Editing a minibinder against a CheW-like protein

The target was a CheW-like domain-containing protein from Sphingomonas.

Target sequence: MTGPFLILRTGAQRLALPMAAVRGVLPLLPVETTPGLPRPLLGFIDLRGQMVAVLHPLALLDPAAPVGPVGLFAHLVHLKGADAPCLLVDRAEDVVSGEVGDIDPTLSLNEAIIGELAVGDTVAHVIDPDRLLLSAERNTIDRLAAAATARRNQWVAA

Starting binder sequence: NLEEELEEELDEEEFEEFLELLFDYVQENQEEFGYDFDETPDPEEDFREWKRRVVEAFIELYREMR

Modelled complex:
Amino acid sequence: MTGPFLILRTGAQRLALPMAAVRGVLPLLPVETTPGLPRPLLGFIDLRGQMVAVLHPLALLDPAAPVGPVGLFAHLVHLKGADAPCLLVDRAEDVVSGEVGDIDPTLSLNEAIIGELAVGDTVAHVIDPDRLLLSAERNTIDRLAAAATARRNQWVAA
Amino acid sequence: NLEEELEEELDEEEFEEFLELLFDYVQENQEEFGYDFDETPDPEEDFREWKRRVVEAFIELYREMR
């Protein structure tokens, strides 16, 4: 697996997401949130009238990780697929190609991390986007996004 | 870099005011500010230039606000 990959920074981590899984990158938009959303779901953004779910990748990979304040130049990484969410990252840094190295499976605590990619003097953890969400989480997120879109459309009709 | 300089120049109230203006501007111009990997033939070369253009647009908006 050689890429290309989109390199992301979130907290102290660098992630590598196969570019084939990414529709695009957006600058920060207002994230609409409500109390009681499940932890990886930060809220929703309005993309041309559709409410798209925004997820925090550290919350998906490490349930205990704190979700810190968002910088002005944070990025939203819009994944491919029907009703696909965005990932909110501190930066989408670069698009690179390279050979993916194996990781010791006894040292990986998250099934979504499937390899390592050398990026300069550091490594990025290669993420399989199909392993980021359990089926139940995906269904819940999709239902909430559809409800948010329906509510938004009631107000936009004016 | 320019991103860090802008974030350091704003106090908390200025940051919030600018953020609201920026959100409105980007929201109304989403097609201009998005980067679509399917429509870009060479993202390994073009992605950094896209980021640069976005930062420059934000700095121009900030300067017009002042």

All structures and binding outcomes described here were computed, and none was measured.

The first mutant carried F58T, in the binder's third helix, where phenylalanine had rested against target P27 and F73. It ranked worse than the starting design, which remained the incumbent. Threonine still reached target F73 but not P27, and binder L6 lost its contact with F73. The small polar side chain probably could not span the hydrophobic surface that the ring had covered.

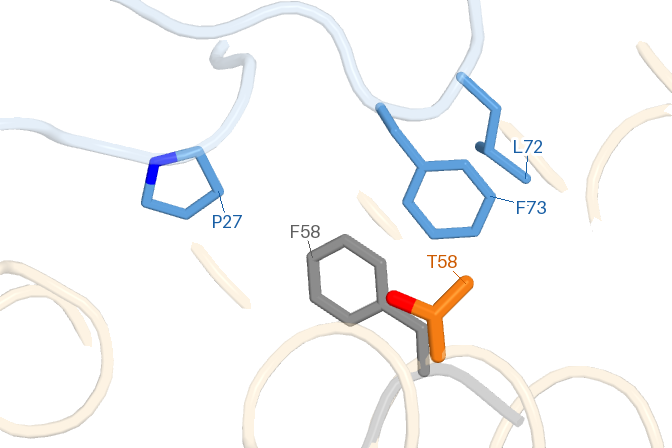
Binder edit F58T beside target P27, L72 and F73, with the old side chain in gray, the new one in orange and target residues in blue. In every panel, a dashed line is a polar contact in that particular model; a bond that most other predictions lack is treated as absent in the text.

The next mutant combined E4D, at a first-helix position without a steady target contact, and Y35I, in the loop whose backbone hydrogen-bonded to that of target V25. Predicted binding was stronger, and both edits entered the incumbent. D4 formed a salt bridge with target R91, while I35 kept the backbone bond and added side-chain packing against V25. Either edit could have supplied the gain.

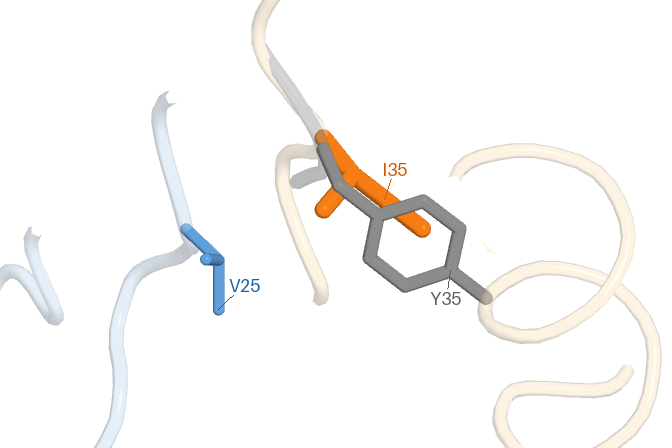
Binder edit Y35I beside target V25.

V55N replaced a third-helix valine that lay against target F73. The ranking was essentially unchanged, and the edit was not kept. Asparagine made no lasting target contact, and binder E7 lost its hold on target L72 and F73. New packing of binder L22 on target L72 and binder W50 on target P27 may have compensated.

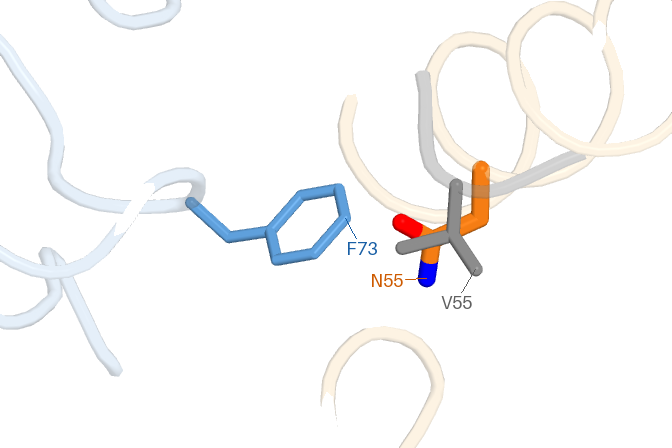
Binder edit V55N near target F73.

D4E restored glutamate where aspartate had paired with target R91, while E44R changed a third-helix residue touching target V95. Together they left predicted binding about where it was, so the incumbent stayed. The salt bridge disappeared, and R44 still packed against V95. This suggested that the bridge was dispensable, although an offsetting effect of E44R could not be excluded.

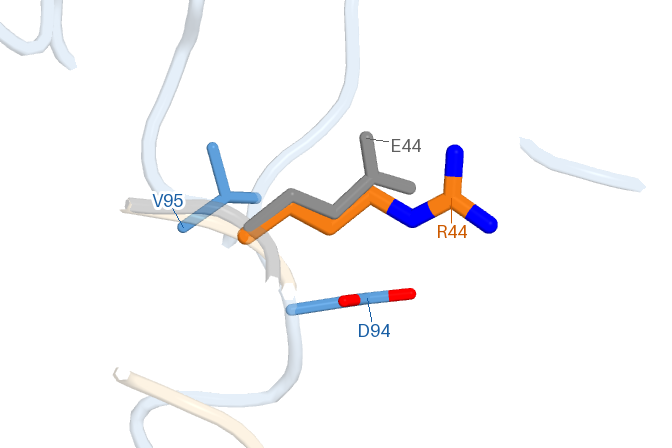
Binder edit E44R with target D94 and V95.

In the second helix, L22Y enlarged a leucine that only grazed target L72. The edit was predicted to destabilize the complex and was dropped. Tyrosine did pack against L72, but binder E7 stopped doing so, binder V55 left target F73, and binder K51 lost its hydrogen bond to the backbone of target A92. Making room for the ring may have disturbed the fit elsewhere.

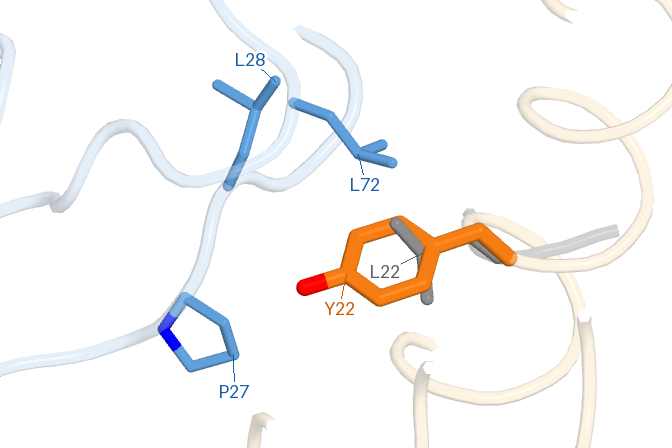
Binder edit L22Y among target P27, L28 and L72.

E44I put a branched hydrophobic side chain in place of the glutamate lying against target V95. This mutant ranked about level with the incumbent and was not adopted. Isoleucine touched the same valine, so neither the negative charge nor added hydrophobicity seemed to matter much here.

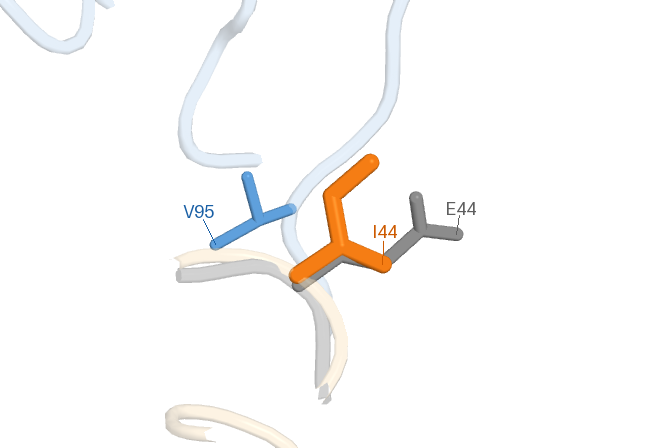
Binder edit E44I beside target V95.

P43H and R48L came together in the third helix. The proline had brushed target M19 and V95, and the arginine had formed a salt bridge with target D94. Predicted binding was far weaker, and both edits were discarded. H43 packed against M19, while L48 scarcely reached target E93 and D94. Binder W50 also lost target L26, and binder V55 lost target F73. The missing charge pair, an altered helix start without proline, or both could have been responsible.

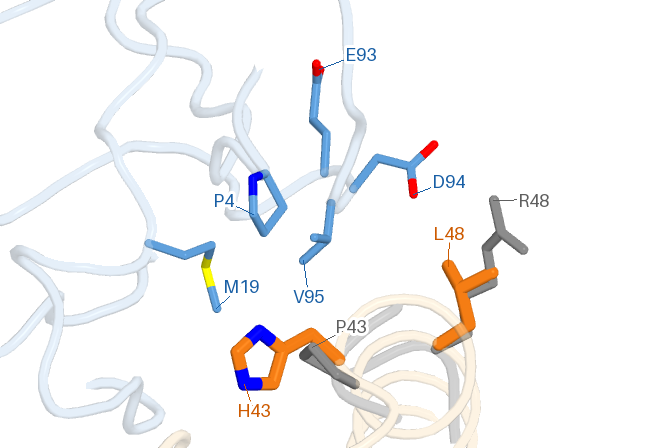
Binder edits P43H and R48L with target P4, M19, E93, D94 and V95.

With E44W, the glutamate next to target V95 became tryptophan. The mutant ranked worse, leaving the incumbent in place. W44 retained the V95 contact, but other contacts vanished, including the packing of binder F47 on target E93 and the hydrogen bond from binder Q30 to the backbone of target R48. Since arginine and isoleucine had been tolerated, the rigid bulk of the indole ring was the likely difficulty.

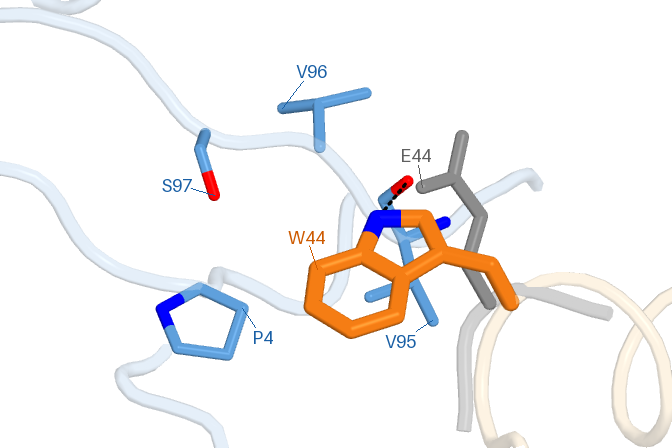
Binder edit E44W near target P4, V95, V96 and S97.

I35S changed the loop isoleucine that met target V25 through both backbone and side chain. Predicted binding weakened, and isoleucine was retained. Serine preserved the backbone pairing and added a hydrogen bond to the V25 backbone, but gave up the packing. Tyrosine had also lacked that packing, so a close nonpolar fit appeared to be worth more here than an extra polar bond.

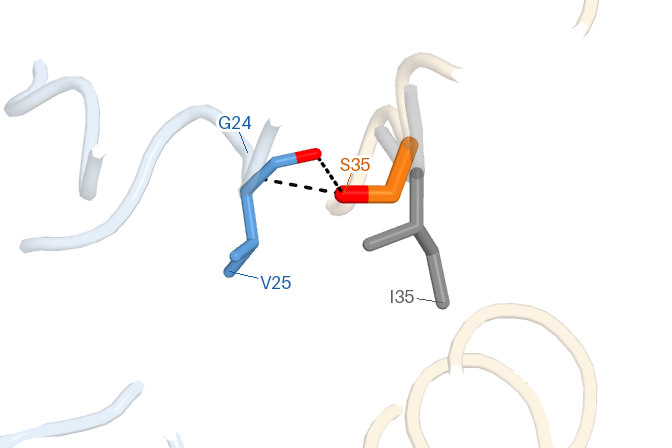
Binder edit I35S beside target G24 and V25.

Another mutant joined D38W in the loop with F47Y in the third helix. The aspartate had formed a salt bridge with target K80, and the phenylalanine had nestled among target L6, A92, E93, D94 and V95. The pair ranked far worse and was rejected. No reliable bound arrangement emerged, so the new contacts were unknown. Losing a salt bridge or burying a hydroxyl could each be costly, but these explanations remained conjecture.

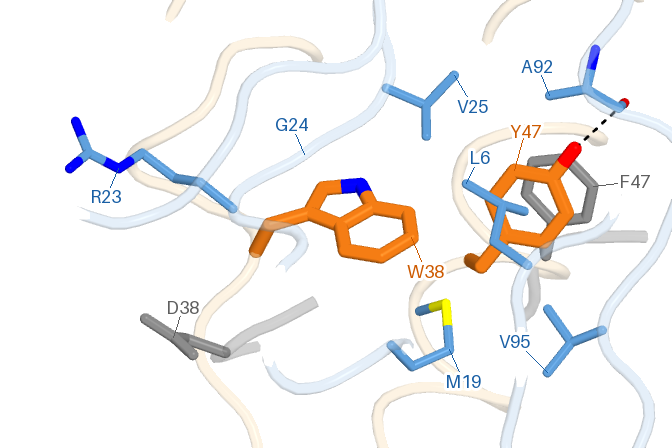
Binder edits F47Y and D38W with target L6, M19, R23, G24, V25, A92 and V95.

W50Q exchanged the third-helix tryptophan covering target V25, L26 and H75 for glutamine. It was predicted to destabilize the complex greatly, and the incumbent stood. Glutamine made only glancing contact with V25 and L26. Binder I35 also lost its packing on V25, as did binder Q30 on target L47. The broad ring probably both buried target surface and helped to seat the neighboring binder loop.

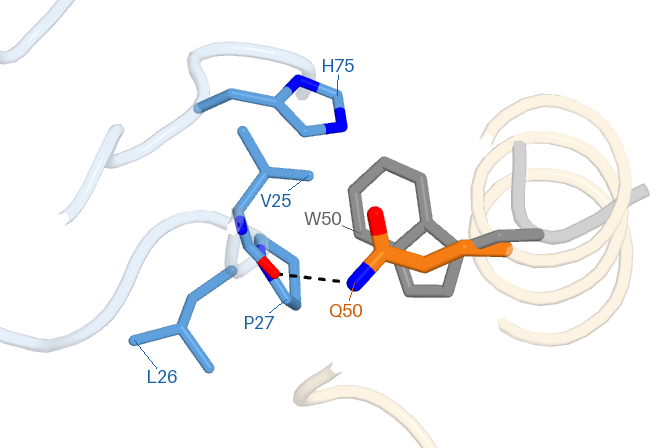
Binder edit W50Q among target V25, L26, P27 and H75.

F37K was tested alongside E44V. The loop phenylalanine had lain against target M19, V22, G24 and V25 and shared a backbone hydrogen bond with target R23, while the glutamate had touched target V95. This mutant ranked far worse and was set aside. The binder shifted on the target, with K37 making a backbone hydrogen bond to target R48 and V44 meeting target P4 and M19. Loss of an aromatic anchor was a plausible cause, given the tolerance of E44I, but neither edit was tested alone.

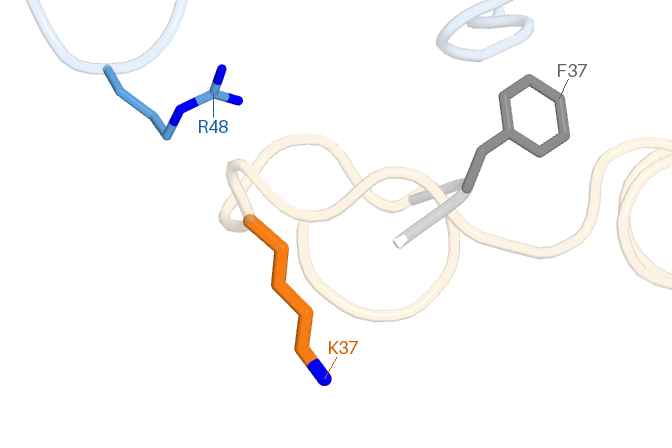
Binder edit F37K near target R48, with the old binder laid onto the new pose.

R48K substituted lysine for the binder arginine that paired with target D94. Predicted binding hardly changed, and arginine stayed. Lysine held no steady target contact, which implied that this salt bridge contributed little. Its loss alone therefore seemed unlikely to explain the earlier result for P43H with R48L.

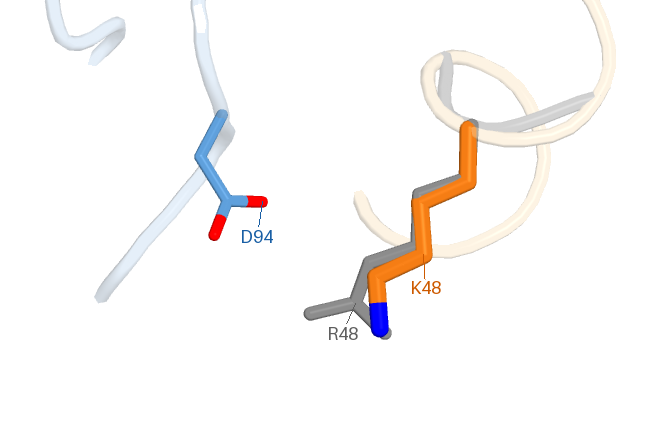
Binder edit R48K beside target D94.

I35V shortened the isoleucine on target V25, and the accompanying P43Q replaced the proline that lightly touched target M19 and V95. The combination ranked worse and was not carried forward. Valine kept both the backbone bond and the packing, and Q43 settled against M19, while binder V55 lost target F73. These contacts did not clearly explain the result. Both mutants lacking binder P43 had fared poorly, but each had carried a second edit.

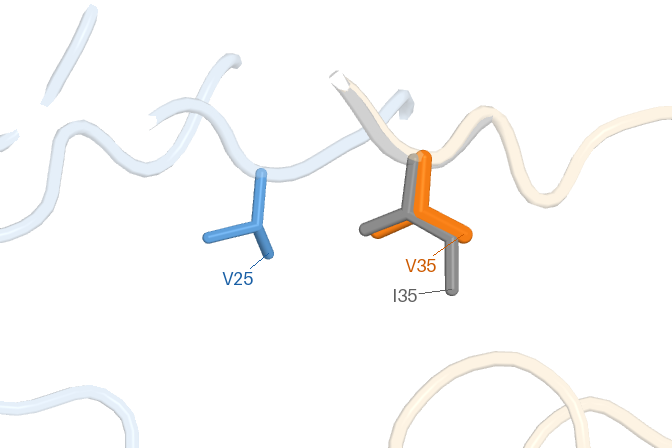
Binder edit I35V next to target V25.

F23M changed a second-helix phenylalanine that sat against target L28, L29 and P30. The edit was predicted to stabilize the complex, and this mutant became the incumbent. Methionine kept the same partners. Elsewhere, binder F15 gained target G71 and binder W50 gained target P27, although binder F47 lost target E93. The flexible side chain may have followed this target loop more easily than a rigid ring, letting the helices settle.

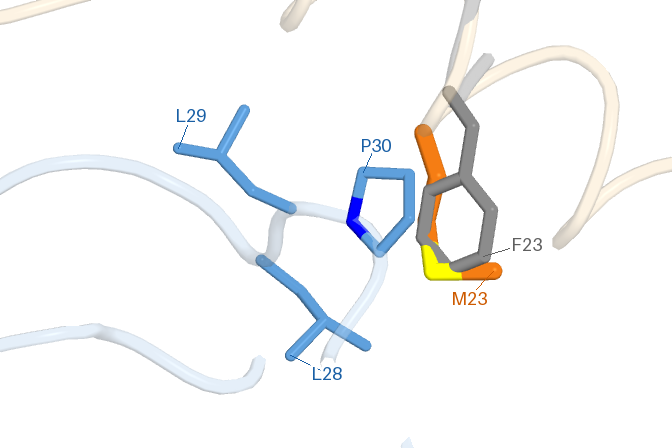
Binder edit F23M with target L28, L29 and P30.

E7A and F33E were then made together. The first-helix glutamate had packed against target L72 and hydrogen-bonded to its backbone, and the loop phenylalanine had rested on target P27. Predicted binding was weaker than the incumbent's, so neither edit was kept. Alanine had no steady partner, whereas E33 still touched P27. The cost could have come from releasing L72, from placing a charge against the nonpolar proline ring, or from both.

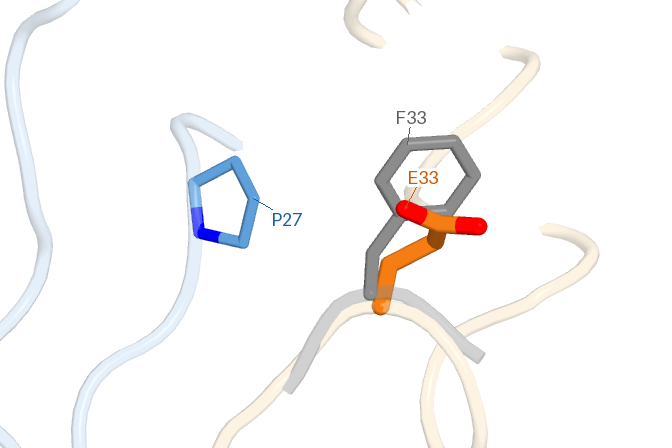
Binder edit F33E beside target P27.

E31D shortened a loop glutamate that just reached target R48. The mutant ranked much the same, and the incumbent was retained. Aspartate formed a salt bridge with that arginine. Such pairs compete with water and restrict side-chain motion, which may be why the new contact brought no evident benefit.

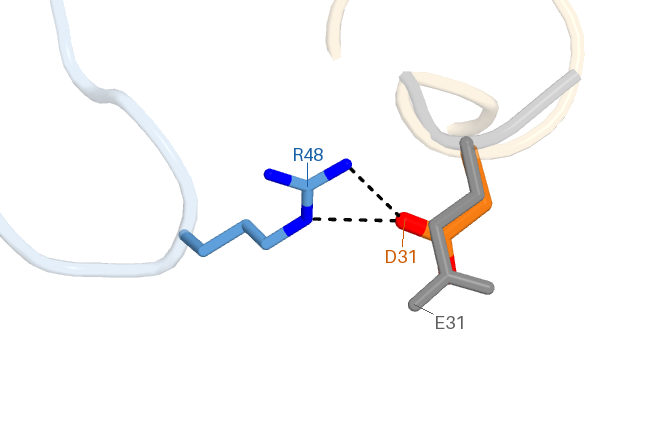
Binder edit E31D near target R48.

Q30A trimmed the loop glutamine that hydrogen-bonded to the backbone of target D46 and R48 and lay against target L47. Predicted binding was much weaker, and the edit was rejected. Alanine kept none of these contacts, and binder W50 lost target L26 and P27. New contacts from the first helix did not make up for this. Glutamine probably had both the reach and the amide group needed to fasten this stretch of target backbone.

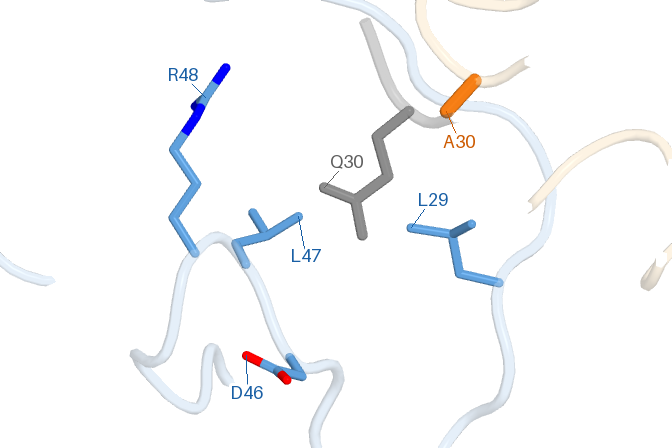
Binder edit Q30A among target L29, D46, L47 and R48.

The best design overall carried E4D, F23M and Y35I. It ranked far better than the starting design, and its interface was predicted with confidence.

Final binder sequence: NLEDELEEELDEEEFEEFLELLMDYVQENQEEFGIDFDETPDPEEDFREWKRRVVEAFIELYREMR

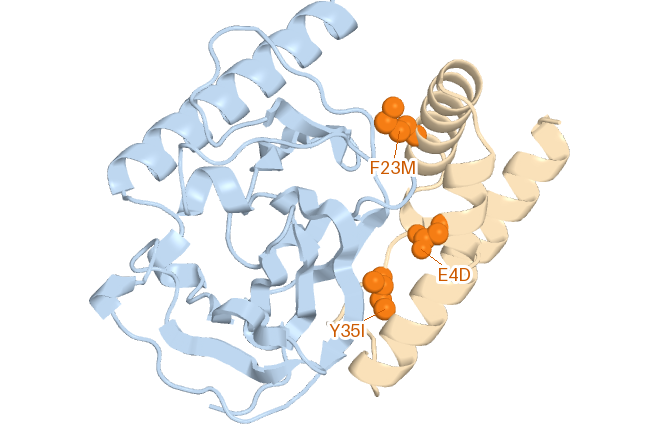
The final complex, with the target in pale blue, the binder in pale orange and side chains that differ from the start as orange spheres.

Against this target, the predictions favored broad hydrophobic coverage secured by hydrogen bonds to the target backbone. Single edits gave the clearest support to binder W50 over target V25, L26, P27 and H75, and to binder Q30 along target D46 to R48. They also favored phenylalanine at binder position 58 across target P27 and F73, isoleucine at binder position 35 against target V25, and methionine at binder position 23 along target L28 to P30. Keeping binder F37 and F47 in their hydrophobic sites looked prudent, as did keeping binder E7, F33, D38 and P43, although that evidence came only from paired edits.

The predictions disfavored trading the binder's W50, F58 or I35 for smaller polar residues, truncating its Q30, or putting bulky rings at its positions 22 and 44. Salt bridges from binder positions 4, 31 and 48 came and went with little predicted effect, so close packing and backbone hydrogen bonds appeared to deserve priority over additional charge pairs.